The target is a globin from Hemiselmis.

Target sequence: MQYMKEQAEARSGVGSEEAHNVAHLYEKVGEPAFRELSRVFYDKVYGDEEWFKDIFKGKDKESAIQNQCEFFMQRMGGPSLYTDRKGNHTLISRHKGWRVDPPAAERWLVLMQQSLDEVQSIDAESKEQMSKFFKYTAHLLVASKEVMKKKKDEQPAEVQPSGKDIILEGPS

Starting minibinder sequence: MEDLIDEVMEILEELSEELGIDPEDIEEAIEKIKKSENYEEIYEEFEEVLLNFLRAFFFFDDDD

Modelled complex:
Amino acid sequence: MQYMKEQAEARSGVGSEEAHNVAHLYEKVGEPAFRELSRVFYDKVYGDEEWFKDIFKGKDKESAIQNQCEFFMQRMGGPSLYTDRKGNHTLISRHKGWRVDPPAAERWLVLMQQSLDEVQSIDAESKEQMSKFFKYTAHLLVASKEVMKKKKDEQPAEVQPSGKDIILEGPS
Amino acid sequence: MEDLIDEVMEILEELSEELGIDPEDIEEAIEKIKKSENYEEIYEEFEEVLLNFLRAFFFFDDDD
């Protein structure tokens, strides 16, 4: 855990305590500003380069906007709209691929920062607090994925591959 | 193997706090990890929860 926090701080340039000063923002900024931010963000995503836009291929844009703004509102002191709507278990394990790597996370942050810069209904102090949270959290999540991958690769294989390259041509 | 379980649970609890996700919302996954009988089961549950956290923060990946 300490390693992931150190990586997040190093990559984001933001301390963990600074990144978490966001619990007041829903009340300060208001729901319409969160919805505007997520709309501006997804307008940019769907107009972006093919490689990044393809990550979101097949997703309903309006659902994505709703999910993101409700998640951020909930994280920043708002009502539990995201978790109440999604439920605990229904969304886990349907897809196995990871589509977020360091280049995708960096692009995500670029577009989100541009979106923050465009939303005039959010004051500069609140924009800075949101930006710090986004940067730190994005890098923390990427570092967590790296830690999981590294640990999985370092574990001894308790189950040997049954398809190993030993071919026995037996009479059976 | 208990060392890995403890470490994974610490990571997931910290990430859930970071994302503002109630620990009760991942309790079933935590129980599966605690009852795991091999490293592969631990990593499968860890990966699924982590994927869900990444989806929640970065993008909507599922159709409901």

All structures and effects on binding described here are computed predictions that have not been tested experimentally.

The first variant, E48S/F60G, was predicted to be tolerated. In the binder's third helix, Ser48 only grazed target Ile92, against which Glu48 had packed. In the loop after that helix, Gly60 replaced the phenylalanine's packing on target Asn67 with a backbone hydrogen bond, which may have offset the lost side chain. The starting design remained the reference.

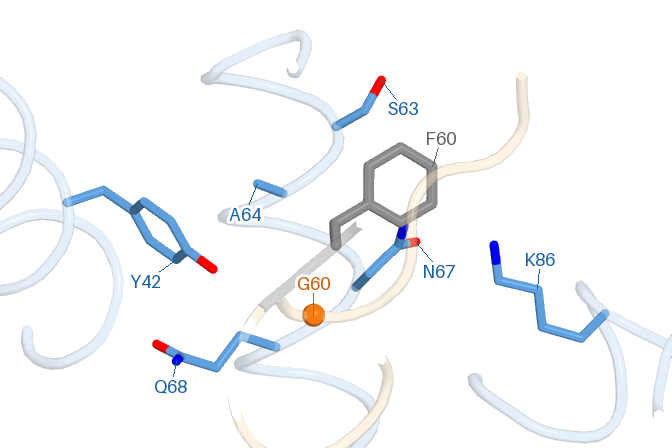
F60G near target Tyr42, Asn67 and Gln68, with the old side chain in gray, the new residue in orange and target residues in blue. Each close-up shows one of several predicted models, with close polar atoms joined by dashes; the discussion ignores those that don't recur across predictions.

E7M/A56L also made little predicted difference and was not kept. Met7, in the first helix, gave up a salt bridge to target Lys151 but packed against it and Val147. Leu56, in the third helix, reached beyond target Phe71 to Tyr82 and Leu91. Binder Leu19 meanwhile lost its packing, so gains and losses may have canceled.

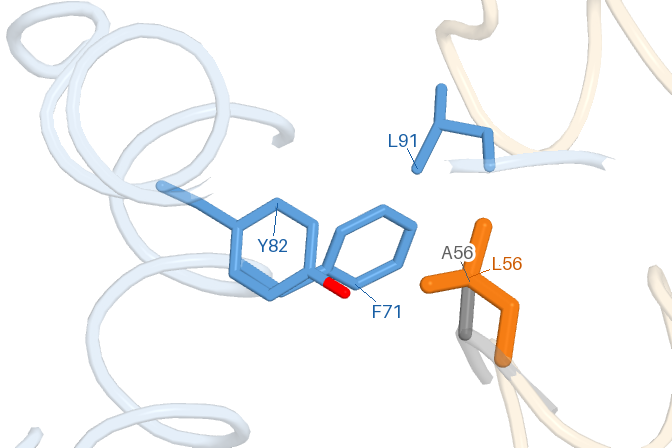
A56L beside target Phe71, Tyr82 and Leu91.

I21Y/F58L was predicted to be severely damaging. Binder Phe58, at the end of the third helix, had nestled among target Val100, Ala105, Trp108, Ala138 and Leu141, whereas leucine held on to Trp108 alone. Tyr21, in the binder's first loop, added packing on target Phe71 and Leu91. An underfilled pocket at position 58 is a plausible cause, although that change was not tested alone.

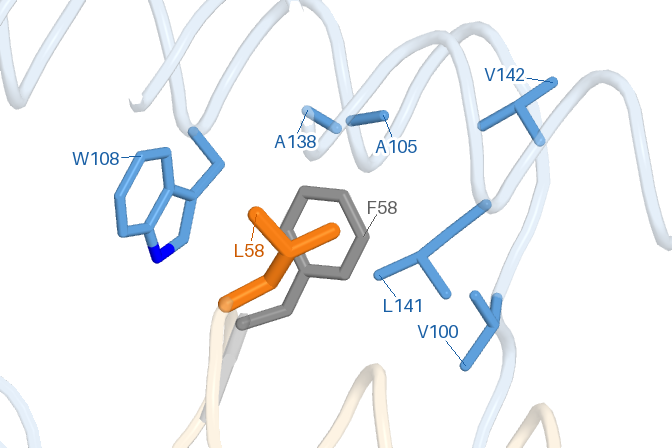
F58L among target Val100, Ala105, Trp108, Ala138 and Leu141.

For Y43D/A56E, the predicted effect was damaging. Tyr43, in the binder's third helix, had lain against target Lys151, Lys152 and Gln155 and hydrogen-bonded to the Lys151 backbone. The short aspartate touched only target Met148. Glu56 gained a hydrogen bond to target Tyr82 but brought a charge next to Phe71 and Leu91. Either the lost ring or the cost of shielding that charge from water could be responsible.

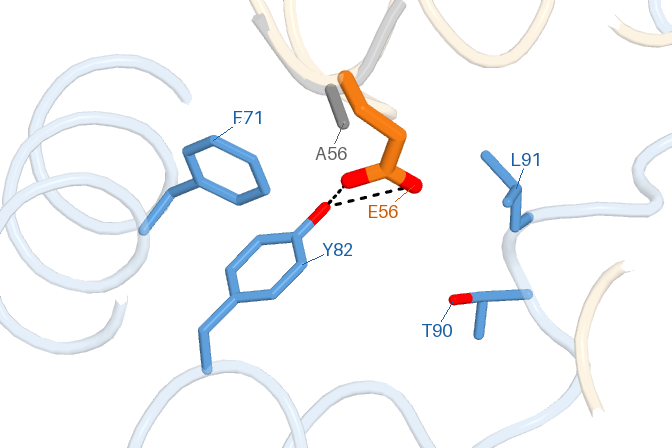
A56E with target Phe71, Tyr82 and Leu91.

L15A/F46N/D61G was predicted to be highly damaging, and no reliable binding arrangement emerged. In the reference, Leu15 of the first helix packed on target Leu140 and Ser144, and Phe46 of the third on Met148, while Asp61 in the tail only brushed His95. Removing hydrophobic bulk from both helices may have undermined the interface or the binder's own fold.

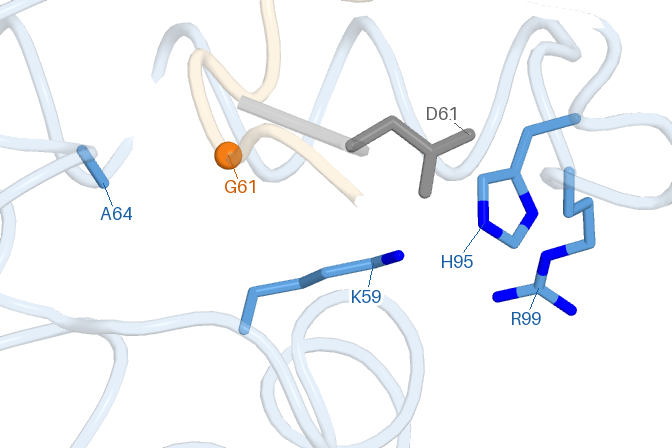
D61G in the vicinity of target Lys59, Ala64, His95 and Arg99.

Next came E10V/E18H, which was predicted to be tolerated. Both positions lie in the binder's first helix. Val10 largely lost touch with target Met1. His18 preserved the glutamate's hydrogen bonds to target His20 and Thr137 and added packing on Phe133, suggesting that this site did not need a negative charge. The reference stayed the same.

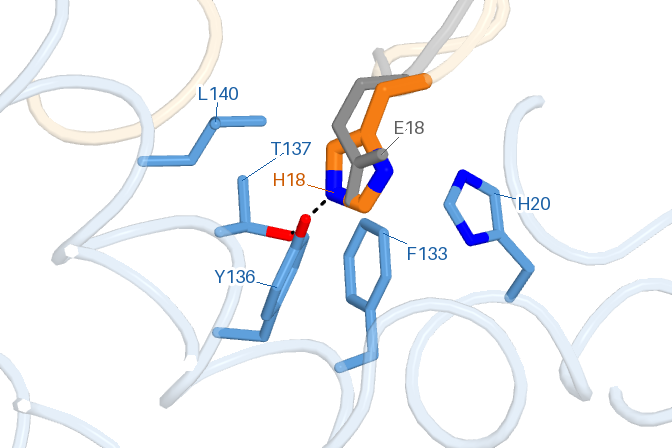
E18H with target His20, Phe133, Tyr136, Thr137 and Leu140.

D25N/Y43W was likewise predicted to be neutral and was set aside. Asn25, in the second helix, loosened the contact with target Asn88. Trp43 still covered target Lys151, Lys152 and Gln155, reached Met148, and hydrogen-bonded to Gln155 instead of the Lys151 backbone. Another aromatic ring thus seemed able to do the tyrosine's job.

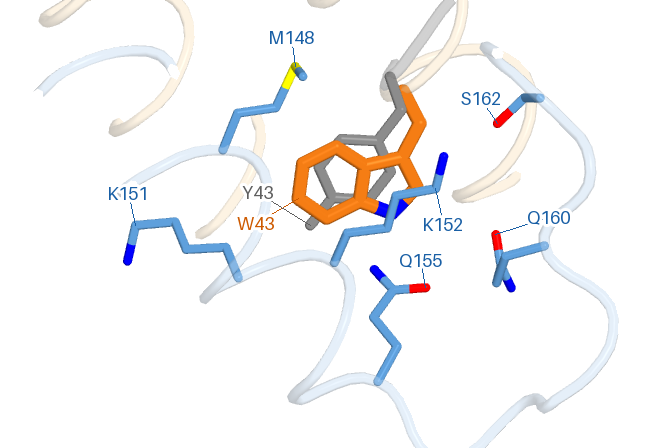
Y43W alongside target Met148, Lys151, Lys152 and Gln155.

L15Y/A56F proved very damaging in the prediction, which could not place the binder with confidence. Binder Leu15 had sat against target Leu140 and Ser144, and Ala56 against Phe71. Large rings may have crowded these sites, but there were no dependable new contacts to confirm it. Both a smaller and a larger residue at position 15 had now appeared in heavily penalized variants, each time with other changes.

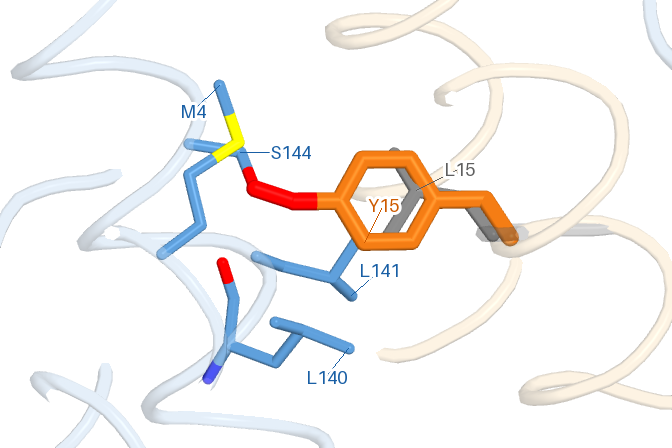
L15Y near target Met4, Leu140, Leu141 and Ser144.

With F53L/F57I/D61Y, the predicted damage was again large and the binding arrangement uncertain. Binder Phe53 and Asp61 had made only glancing target contacts. Phe57, in the third helix, had been enclosed by target Phe72, Trp108, Phe133, Phe134, Thr137, Ala138 and Leu141. Isoleucine is smaller, lacks a flat face and branches close to the backbone, so a poor fit in this aromatic pocket is a likely but unproven explanation.

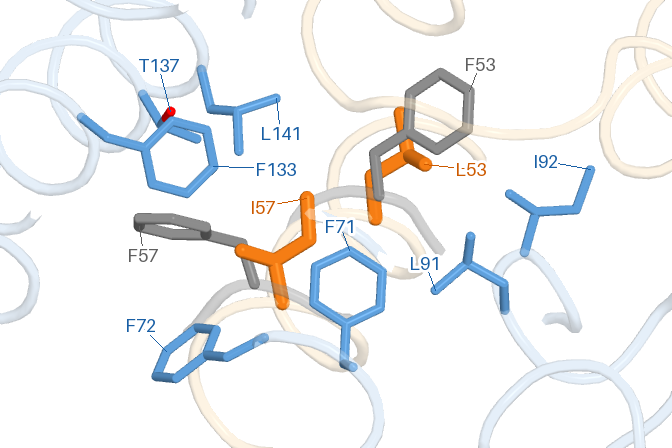
F57I and F53L with target Phe71, Phe72, Leu91, Phe133 and Leu141.

E18M/E48S was predicted to be advantageous. Met18 gave up the glutamate's hydrogen bonds to target His20 and Thr137, yet kept its packing on those residues, Tyr136 and Leu140, and extended it to Ala19 and Phe133. Its backbone hydrogen bond to target Arg75 survived. Ser48 again barely met target Ile92. A flexible, uncharged side chain plausibly suited the largely nonpolar surroundings of position 18, although Ser48 may also have contributed. This variant became the reference.

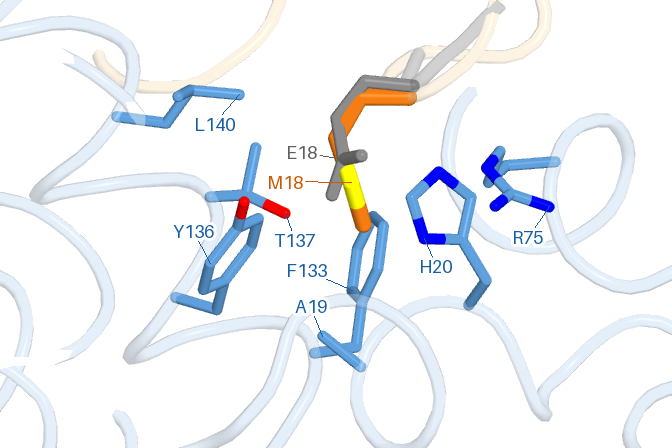
E18M among target Ala19, His20, Arg75, Phe133, Tyr136, Thr137 and Leu140.

Against the new reference, E24Q/F60W was predicted to be tolerated, with no gain to carry forward. Position 24, in the second helix, went from a faint contact with target Asn88 to no steady contact. Binder Phe60 now only skimmed the target, and tryptophan did little more, brushing target Ile55 and Phe56. Neither position appeared to bear much load.

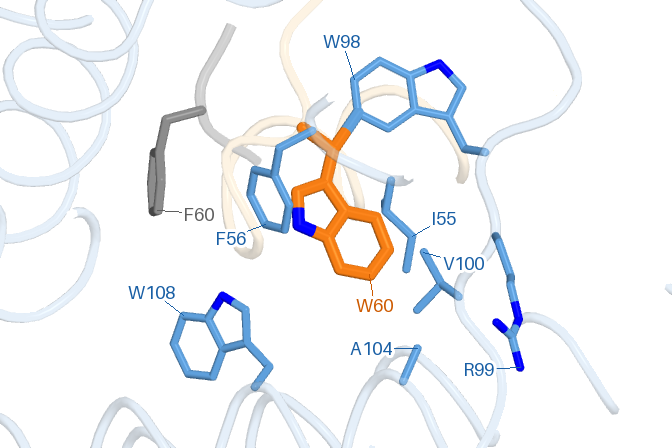
F60W near target Ile55, Phe56 and Trp98, with the old binder laid onto the new pose.

I21M/F46Y/L50I was predicted to be damaging. Met21 added target Leu91 to its contact with Phe71, and Tyr46 kept target Met148 while hydrogen-bonding to the Ser144 backbone. However, Ile50 in the third helix lost most of the leucine's packing on target Ser144, Lys145 and Met148. Leucine and isoleucine are the same size, so shape may have mattered here, though the other changes cannot be excluded.

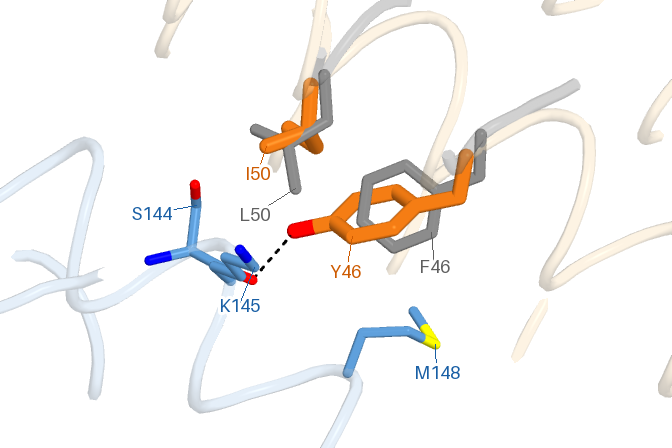
L50I and F46Y facing target Ser144, Lys145 and Met148.

The prediction for E47R/L54A/F60M was that it would be tolerated, and the reference was retained. Arg47 packed on target Met148 as the glutamate had, despite the opposite charge. Ala54 lost target Val100 and Leu141, but both it and binder Leu50 now touched Trp98, while Met60 packed on target Ile55. These new contacts may have compensated for the smaller side chain at position 54.

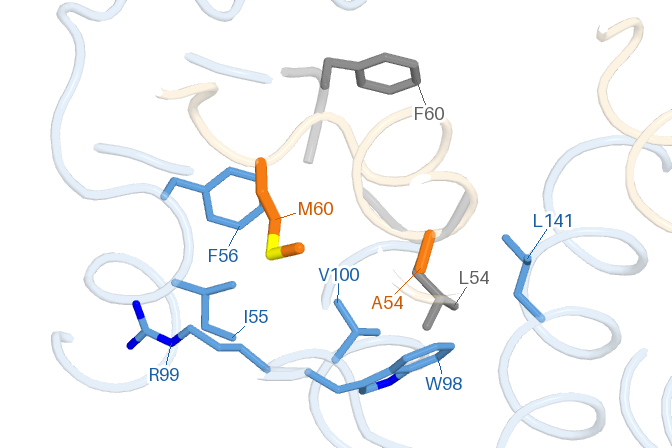
F60M and L54A with target Ile55, Trp98, Val100 and Leu141, the old binder laid onto the new pose.

G20D/E47Q/F60H came out as damaging in the prediction. Asp20, in the first loop, hydrogen-bonded to target Gln74, and Gln47 left Met148. His60 settled against target Asn67, Gln68, Phe71 and Phe72. The binder as a whole shifted, and its Leu15, Met18 and Leu19 lost packing on target Ser144, Leu140 and Leu141, respectively. The new contacts may have come at the expense of the first helix's seating.

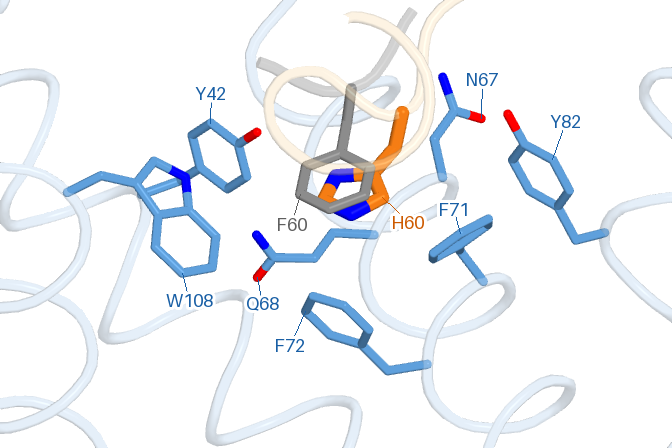
F60H with target Asn67, Gln68, Phe71 and Phe72.

Y43F/F59M/F60G was predicted to be advantageous and became the reference. Phe43 kept the packing on target Lys151, Lys152 and Gln155 without the tyrosine's hydrogen bonds. In the binder's tail, Met59 retained target Ile55 and Phe56 and exchanged Val100 for Lys59 and Trp98. Gly60 replaced a loosely placed ring with backbone hydrogen bonds to target Tyr42 and Asn67. A more pliable tail may have fitted better, but F60G had brought no gain when paired with E48S, and no single change can be credited.

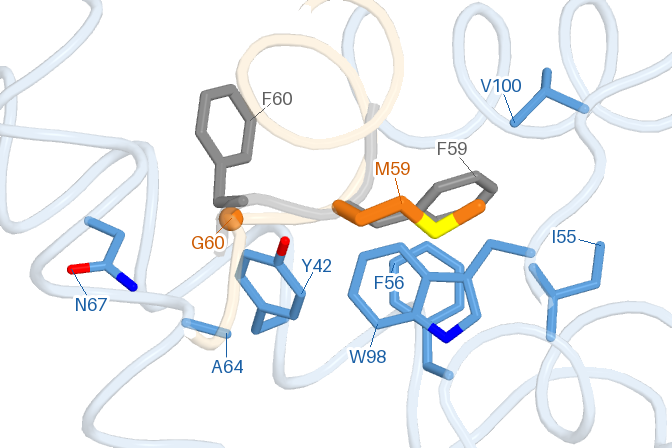
F59M and F60G with target Tyr42, Ile55, Phe56, Asn67 and Trp98.

E28D/F58I was predicted to be strongly damaging. The shorter Asp28, in the second helix, no longer reached target Ile92. Ile58 kept target Trp108 and touched Phe56, but lost Val100, Ala105, Ala138 and Leu141. Leucine had lost the same contacts, strengthening the inference that this pocket needs the reach of the phenylalanine ring.

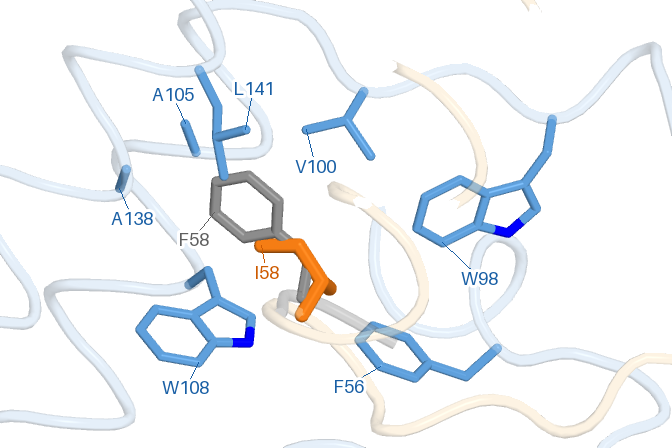
F58I among target Phe56, Val100, Ala105, Trp108, Ala138 and Leu141.

The best design overall carried E18M/Y43F/E48S/F59M/F60G. It was predicted to be a large improvement on the start, with a confidently modeled interface.

Final sequence: MEDLIDEVMEILEELSEMLGIDPEDIEEAIEKIKKSENYEEIFEEFESVLLNFLRAFFMGDDDD

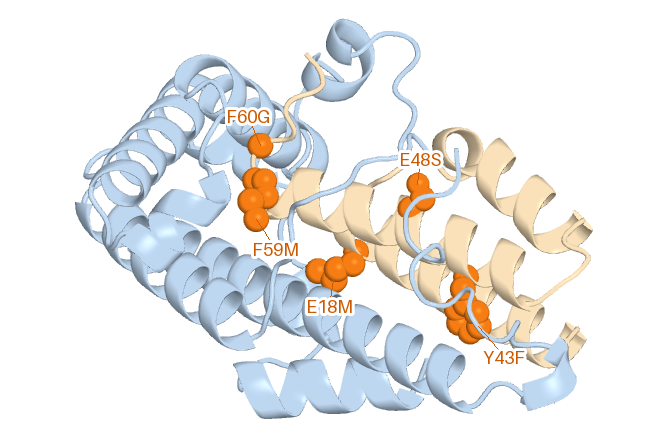
The final complex, with the target in pale blue, the binder in pale orange and side chains that differ from the start as orange spheres.

For this target, the predictions favor phenylalanines at binder positions 57 and 58, filling the hydrophobic pockets around target Trp108, Ala138 and Leu141. They favor leucines at 15 and 50 against the target helix that bears Leu140 and Ser144, with Phe46 on target Met148. Position 18 suited methionine beside target Phe133 and Tyr136, and position 43 an aromatic ring along target Lys151 to Gln155. In the tail, Met59 and Gly60 combined nonpolar packing with backbone hydrogen bonds, while position 56 accepted alanine or leucine.

Since changes were always tested in groups, the cautions are inferences. The predictions argue against aliphatic replacements at 57 and 58, a much smaller or larger residue at 15, isoleucine at 50, aspartate at 43, and a charge or large ring at 56. Added hydrogen bonds did not rescue variants that lost established nonpolar packing.